The site on this target, a DNA polymerase beta domain protein region from the Terrabacteria group, poses a mixed chemical problem. A helix presents leucines, an isoleucine and an alanine among charged and polar side chains, while the neighbouring loops add a tryptophan, an aspartate and glutamines. A binder has to cover the nonpolar surface without stranding the polar groups around it. All the structures and binding outcomes described here come from computation, and none has been measured.

Target sequence: MIEELLVEARQQLLDSELERILPLLEEEYAADAVYLFGSAATGDVHQWSDLDLVIIKETDQRFLDRIKDVIELVQPQVGMDIIVYTPQEFGRLSEERPFVREEILAKSKVLCAK

Starting nanobody (VHH) sequence: QVKLEESGGGLVQAGRSLRLSCAASEHLDTIDILGWFRQAPGKERESVAVIVTSLDTTSYADSVKGRFTISRDNAKKTLYLQMNSLKPEDTAVYYCAAFHDRGSSYDSWGQGTQVTVSS

Predicted complex (target, then binder):
Amino acid sequence: MIEELLVEARQQLLDSELERILPLLEEEYAADAVYLFGSAATGDVHQWSDLDLVIIKETDQRFLDRIKDVIELVQPQVGMDIIVYTPQEFGRLSEERPFVREEILAKSKVLCAK
Amino acid sequence: QVKLEESGGGLVQAGRSLRLSCAASEHLDTIDILGWFRQAPGKERESVAVIVTSLDTTSYADSVKGRFTISRDNAKKTLYLQMNSLKPEDTAVYYCAAFHDRGSSYDSWGQGTQVTVSS
Repeated sequence: MIEELLVEARQQLLDSELERILPLLEEEYAADAVYLFGSAATGDVHQWSDLDLVIIKETDQRFLDRIKDVIELVQPQVGMDIIVYTPQEFGRLSEERPFVREEILAKSKVLCAK
Repeated sequence: QVKLEESGGGLVQAGRSLRLSCAASEHLDTIDILGWFRQAPGKERESVAVIVTSLDTTSYADSVKGRFTISRDNAKKTLYLQMNSLKPEDTAVYYCAAFHDRGSSYDSWGQGTQVTVSS
């Protein structure tokens, strides 16, 4: 099928991008944790699959400014969706939203955690 | 959008070799994935070989492993498919394709070149 080699190639690109950006997020951004979600985390990769990241970082920045700083730091080479929560925000959402907890935490990969 | 033009197809006896070329209108490093695909009459199009340009890694369909080699020449903006030990089952229209994912995701396809392998 046309998809077999393209899926494999896409997976290689996504893996390579994670290897490139994870040190930036850990060391320069000093993220408290990074979670991978979506098709890249579940293995349902297709030819245009994106990286879906949730980053935990203590910060006083406004929500969209956090995302902008991460984008400027990592300079994405693949399609990438980024959300940054503080530990407090993430803790509250996990407790208050069982469906979010079950979908996000149950299907995510932990890429790093302090 | 990148324009792609295949050449090098033709009629060839089984066991012989053929090299396909694909000329691109852009520098190949602007493309994320380059590949060769083929479609035999009455069958779905299938992947033959791909290159991930940033990694310079290649992958092949099981049916062509060891016989076909994908390569490129960045200076000539050209993708190649070297096809050795051709079999009648390799008869198809061969397409090159380019896949972008920086900015807007899109794919581009050539018009195809016919390869016919006689027994």

Residues are numbered sequentially along each chain, not by an antibody scheme. At the start, the binder's framework residues Phe37, Arg45, Ser47 and Trp109 gather around target Ile2. CDR1 and CDR2 lie along the helix, and CDR3 reaches target Leu6, Arg10 and Trp48. Each variant is built on and compared with the template, the best design up to that point.

V52Y/R102S is predicted to be deleterious. In the template, CDR2 Val52 rests against target Ala9 and Leu13, while CDR3 Arg102 only grazes target Gln77. The variant has no reliable pose, so its contacts cannot be read. A tyrosine may be too bulky for a spot so close to the helix, although the loss of the arginine could also contribute.

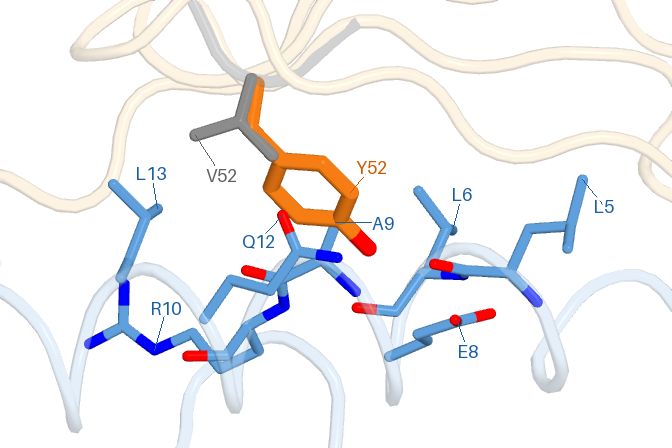
V52Y, overlaid on the template's pose, is shown near target Ala9 and Leu13, with the old side chain gray, the new one orange and target residues blue. These views use one predicted model apiece and draw its polar contacts as dashes; a bond that most other predictions lack is treated as absent in the text.

V50I/D107N gives a poorer predicted binder. Val50 in CDR2 sits on target Leu5, and Asp107 in CDR3 has no lasting contact with the target. The variant cannot be placed with confidence. Isoleucine's extra carbon on a stiff, branched side chain might fit badly against Leu5, but its effect cannot be separated from that of removing the charge at 107.

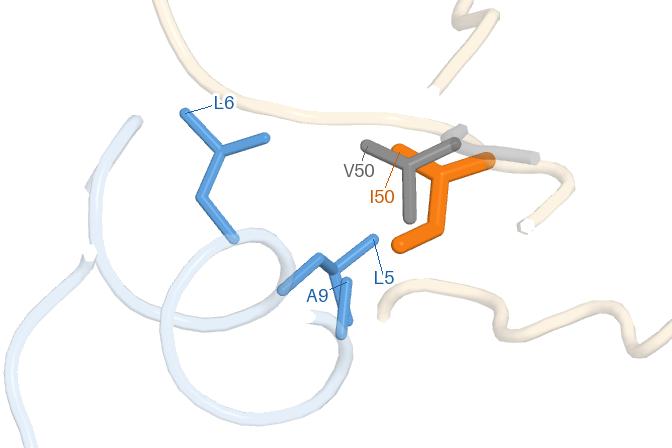
V50I is shown with target Leu5, Leu6 and Ala9.

S59Q/Y106W is predicted to be strongly deleterious. Both original residues are marginal: CDR2 Ser59 brushes target Leu5, Glu8 and Gln12, and CDR3 Tyr106 brushes target Trp48. With both enlarged, no dependable pose emerges. Light contact evidently does not guarantee room for any larger side chain, though either mutation could be responsible.

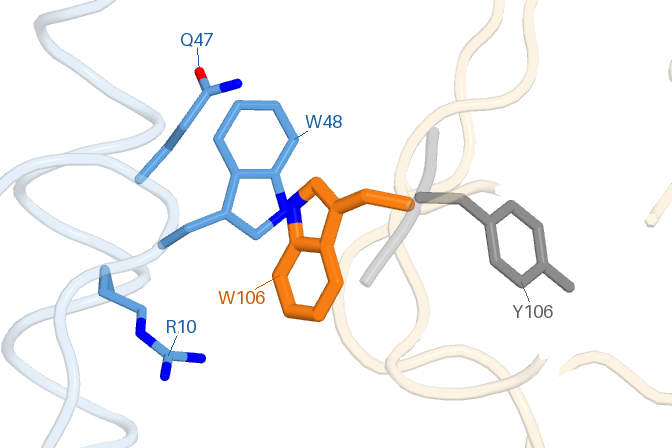
Y106W, overlaid on the template's pose, is shown with target Arg10, Gln47 and Trp48.

F99N makes a much poorer predicted binder. Phe99 in CDR3 lies against both target Leu6 and Trp48, linking the helix to a loop, and the asparagine variant has no trustworthy pose. This single mutation implicates the position directly. A small polar amide probably cannot replace the broad nonpolar face of the ring.

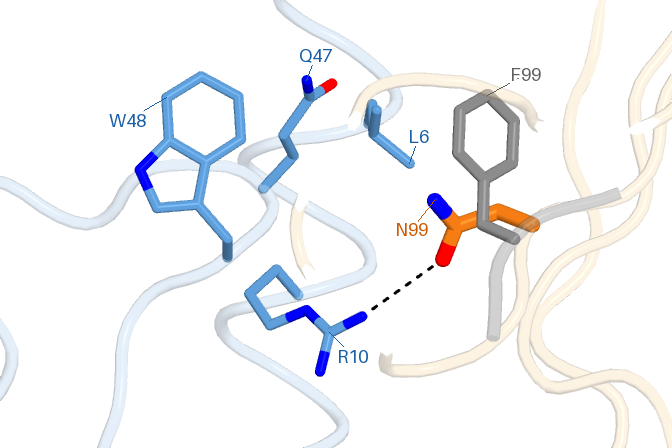
F99N is shown with target Leu6, Arg10, Gln47 and Trp48.

For F99L/S105N, the prediction is also strongly deleterious. The template meets target Trp48 with both Phe99 and CDR3 Ser105, and changing the two leaves the pose unresolved. Leucine preserves hydrophobicity but lacks the ring's size and flatness, which suggests that shape matters here, with the caveat that Asn105 may share the blame.

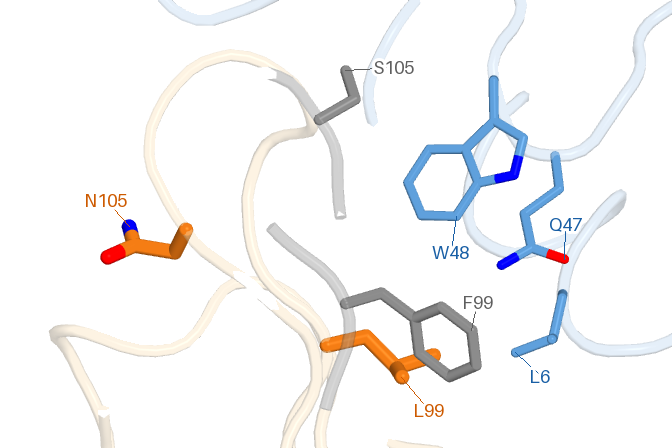
F99L and S105N are shown with target Leu6, Gln47 and Trp48.

T57S/S59L is predicted to be beneficial and becomes the template. In CDR2, Ser57 keeps the hydrogen bond that threonine made to target Gln12. Leu59 turns serine's glancing contact into packing against target Glu8, Ala9 and Gln12. The added packing is the likelier source of the gain, since leucine can cover both alanine and the carbon stems of polar side chains, but neither mutation is tested alone.

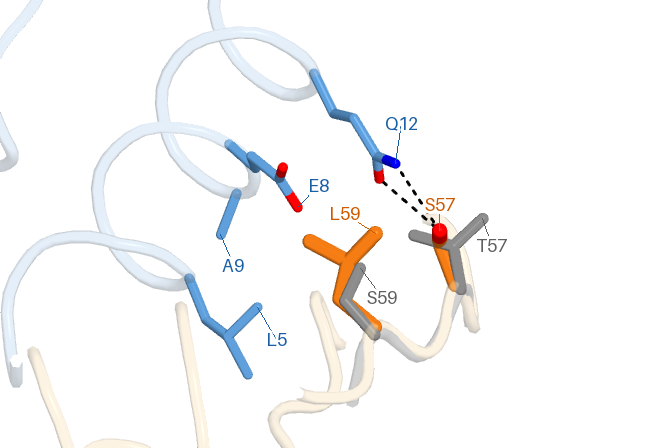
S59L and T57S are shown with target Leu5, Glu8, Ala9 and Gln12.

S57D/F99Y yields a poorer predicted binder. Asp57 still hydrogen-bonds to target Gln12, and Tyr99 still lies against target Leu6 and Trp48, so the contacts do not explain the decline. There may be a cost to bringing a carboxylate toward the helix that carries Glu8, or to placing a hydroxyl in a nonpolar contact.

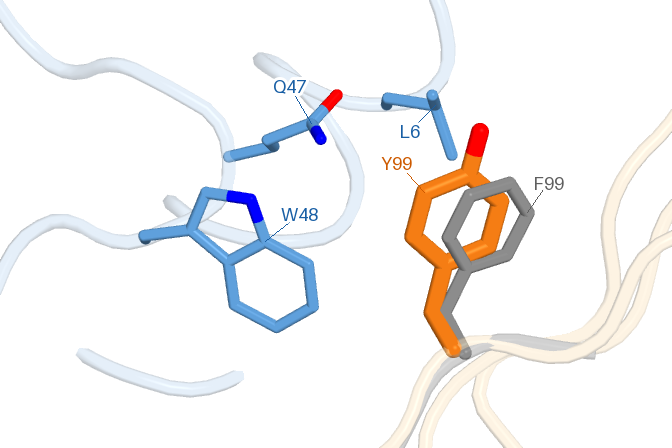
F99Y is shown with target Leu6, Gln47 and Trp48.

S105K produces a better predicted binder and is carried forward. Serine simply lay against target Trp48. Lysine retains that packing, adds a hydrogen bond to the Trp48 backbone and forms a salt bridge with target Asp50. Its long carbon chain suits the indole ring, and its charged tip reaches an acid that serine could not. These gains appear to outweigh its closeness to the positive charge of target Arg10.

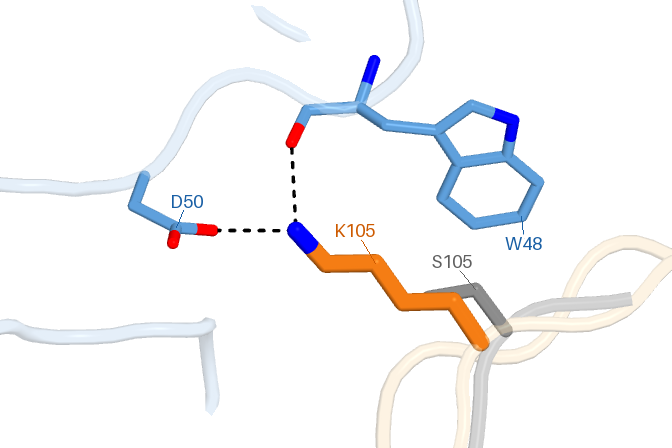
S105K is shown with target Trp48 and Asp50.

D32N/H100N is predicted to be beneficial, and both mutations join the template. In CDR1, Asp32 scarcely met target Leu13, whereas Asn32 packs against it and hydrogen-bonds to the backbone of target Gln77. CDR3 position 100 only skims target Trp48 with either residue. Elsewhere in the binder, Asp101 gains contact with target Val78, Ile33 loses Leu13, and Lys105 gives up its backbone hydrogen bond. A neutral amide should be easier to bury beside leucine than a carboxylate and can donate a hydrogen bond, so Asn32 is a plausible but unproven cause.

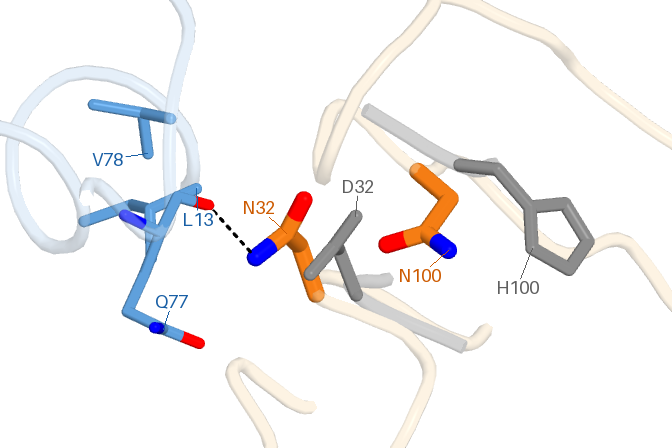
D32N and H100N are shown with target Leu13, Gln77 and Val78.

With V52R/S54N, the predicted binder is far poorer. In this template Val52 sits on target Ala9, and its CDR2 neighbour Ser54 lightly touches target Leu13. The variant has no convincing pose. As with tyrosine earlier, a large side chain may not fit at 52, and arginine would also push a charge onto a nonpolar patch. Both replacements come with a second mutation, so this remains an inference.

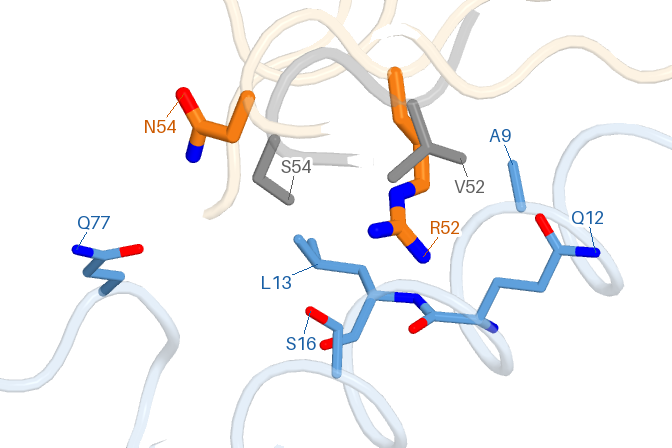
V52R and S54N are shown with target Ala9, Gln12, Leu13, Ser16 and Gln77.

V50M/L59I is predicted to be neutral, and the template stays. Met50 reaches target Leu6 as well as Leu5. Ile59 keeps leucine's contacts with target Glu8 and Ala9 and adds Gln12, while binder Ile33 regains target Leu13. More contact thus brings no net benefit. Tolerance of flexible methionine also suggests that, if Ile50 caused the earlier trouble, the issue is shape rather than size.

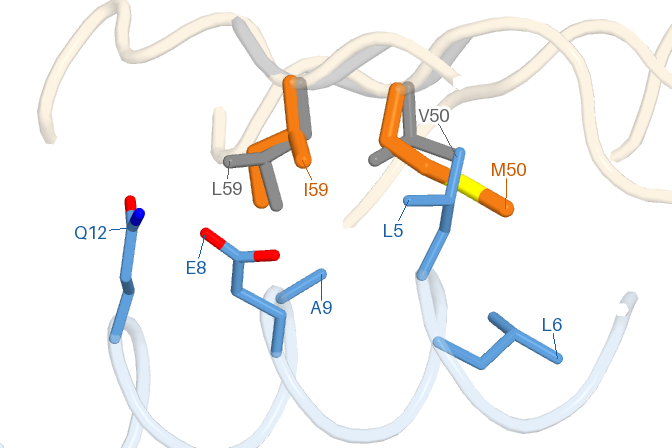
L59I and V50M are shown with target Leu5, Leu6, Glu8, Ala9 and Gln12.

D107S leaves predicted binding essentially unchanged and is not adopted. Aspartate and serine both just brush target Trp48, so this CDR3 charge seems dispensable. That points tentatively to isoleucine as the problem in V50I/D107N, although serine is not asparagine and the template has since changed.

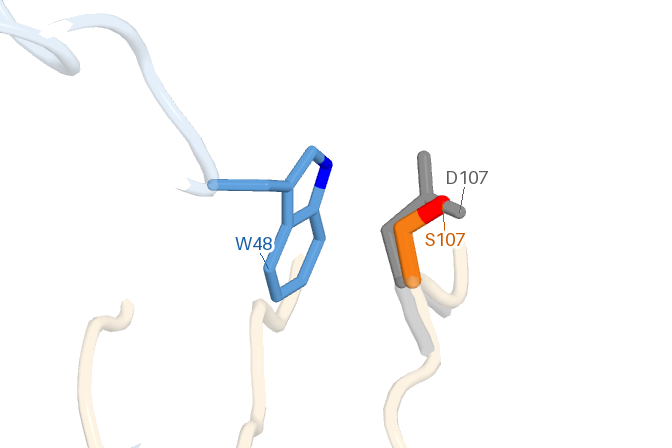
D107S is shown with target Trp48.

D101S is predicted to be deleterious. CDR3 Asp101 forms a salt bridge with target Arg10, packs against Arg10 and Val78, and hydrogen-bonds to the backbone of Gly79, though it lies near the like charge of target Asp50. Serine keeps a hydrogen bond to Arg10 and touches Trp48, but loses the rest. Binder Lys105 recovers its bond to the Trp48 backbone and is no longer close to Arg10, and binder Asp107 settles against Trp48. These adjustments apparently cannot make up for a carboxylate that engages both the helix and a loop.

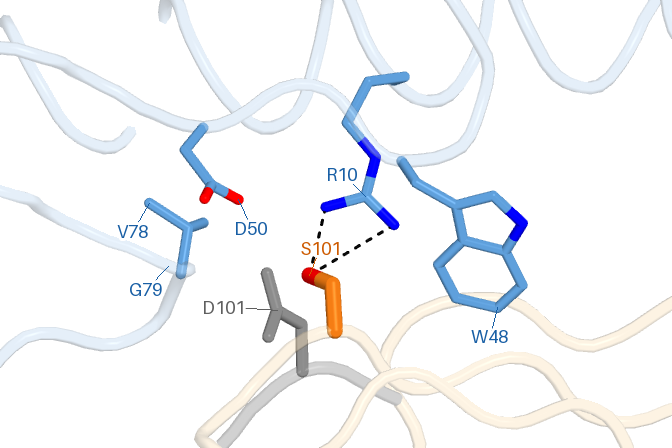
D101S is shown with target Arg10, Trp48, Asp50, Val78 and Gly79.

T53V/L55I gives a better predicted binder and becomes the template. CDR2 position 53 has no persistent target contact as either threonine or valine. Ile55 keeps leucine's packing on target Ser16 but loses Gln12. The contacts do not account for the gain; the mutations might instead help CDR2 hold a suitable conformation.

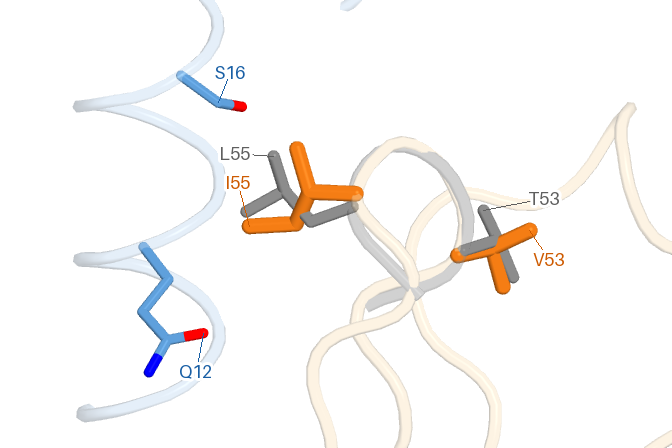
L55I and T53V are shown with target Gln12 and Ser16.

S54D/R102H is a poorer predicted binder. Ser54 grazes target Leu13 and Ser16, whereas Asp54 makes no stable contact. Arg102 by now packs against target Gln77 and hydrogen-bonds to it, and histidine keeps both interactions while adding a bond to the Gln77 backbone. The contacts offer little explanation. Together the mutations make the binder more negative, which may be unfavourable against an acid-rich target.

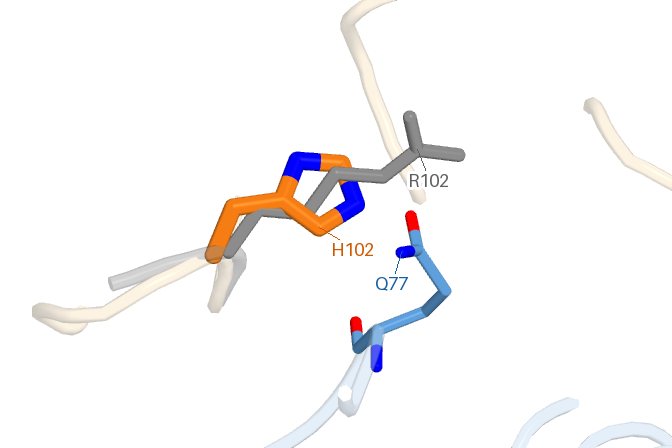
R102H is shown with target Gln77.

F99A is predicted to be strongly deleterious. Alanine loses the ring's contacts with target Leu6 and Trp48, and the effects spread: binder Phe37 and Ser47 stop packing on target Ile2, and Asp101 stops packing on Arg10. New contacts from binder Ser47 to the Ile2 backbone, Leu59 to Leu5 and Tyr106 to Leu6 do not compensate. Phe99 therefore seems to set how the wider interface sits.

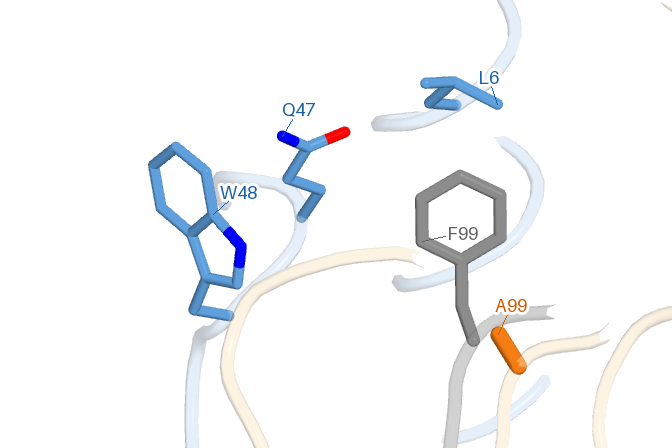
F99A is shown with target Leu6, Gln47 and Trp48.

L59R results in a much poorer predicted binder. Arginine still packs on target Glu8 and forms a salt bridge with it, but abandons Ala9. In CDR3, Asp101 loses its packing on target Arg10, while Lys105 is no longer near Arg10 and bonds to the Trp48 backbone. An ion pair at the edge of the site is probably a poor trade for nonpolar cover on the helix. This reading fits the tolerance of isoleucine and the setback in the variant carrying glutamine here.

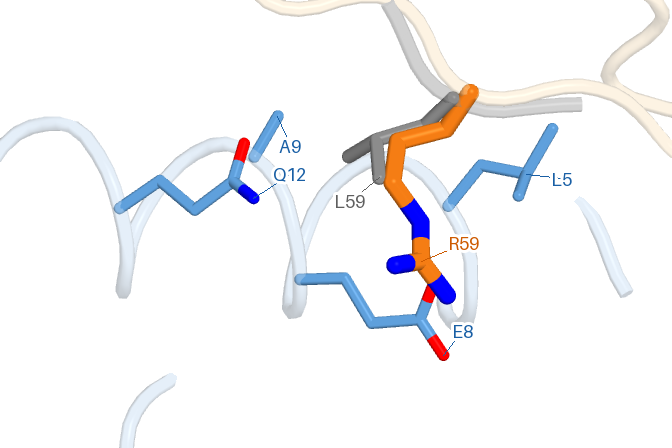
L59R is shown with target Leu5, Glu8, Ala9 and Gln12.

The best design overall carries D32N/T53V/L55I/T57S/S59L/H100N/S105K. It is a far better predicted binder than the starting nanobody, and its interface is modelled with confidence.

Final sequence: QVKLEESGGGLVQAGRSLRLSCAASEHLDTINILGWFRQAPGKERESVAVIVVSIDSTLYADSVKGRFTISRDNAKKTLYLQMNSLKPEDTAVYYCAAFNDRGSKYDSWGQGTQVTVSS

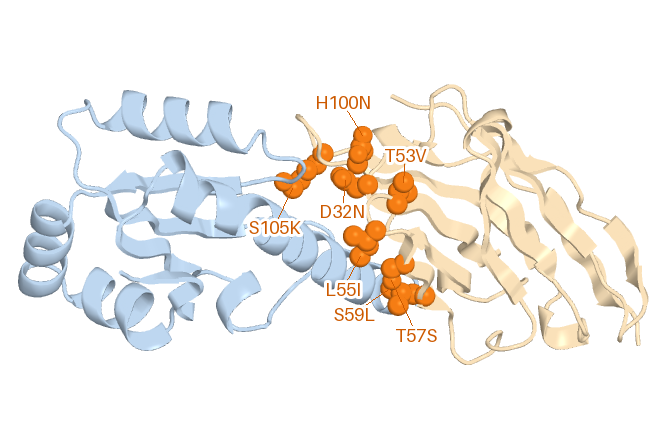
The whole final complex is shown with the target pale blue, the binder pale orange and the side chains that differ from the start as orange spheres.

For this target, the predictions favor a nonpolar core bordered by well-placed polar groups. The clearest requirement is phenylalanine at binder position 99, spanning target Leu6 and Trp48. Along the helix, they favor leucine or isoleucine at 59 over target Glu8 and Ala9, a compact valine at 52, and valine or possibly methionine at 50 against target Leu5. The framework contacts around target Ile2 remain in the best design but are not probed by mutation.

Among the polar positions, the predictions favor binder Asp101 for target Arg10 and the Gly79 backbone, and binder Lys105 for target Trp48 and Asp50. Asn32 and Arg102 facing target Gln77, Ser57 facing Gln12, and the Val53 and Ile55 pair are worth keeping, though their support comes only from paired mutations. The changes to avoid are shrinking the side chain at 99, putting arginine at 59 and removing the carboxylate at 101. Bulk at 52, isoleucine at 50, tryptophan at 106, tyrosine at 99 and new acids in CDR2 are also suspect, on less direct evidence.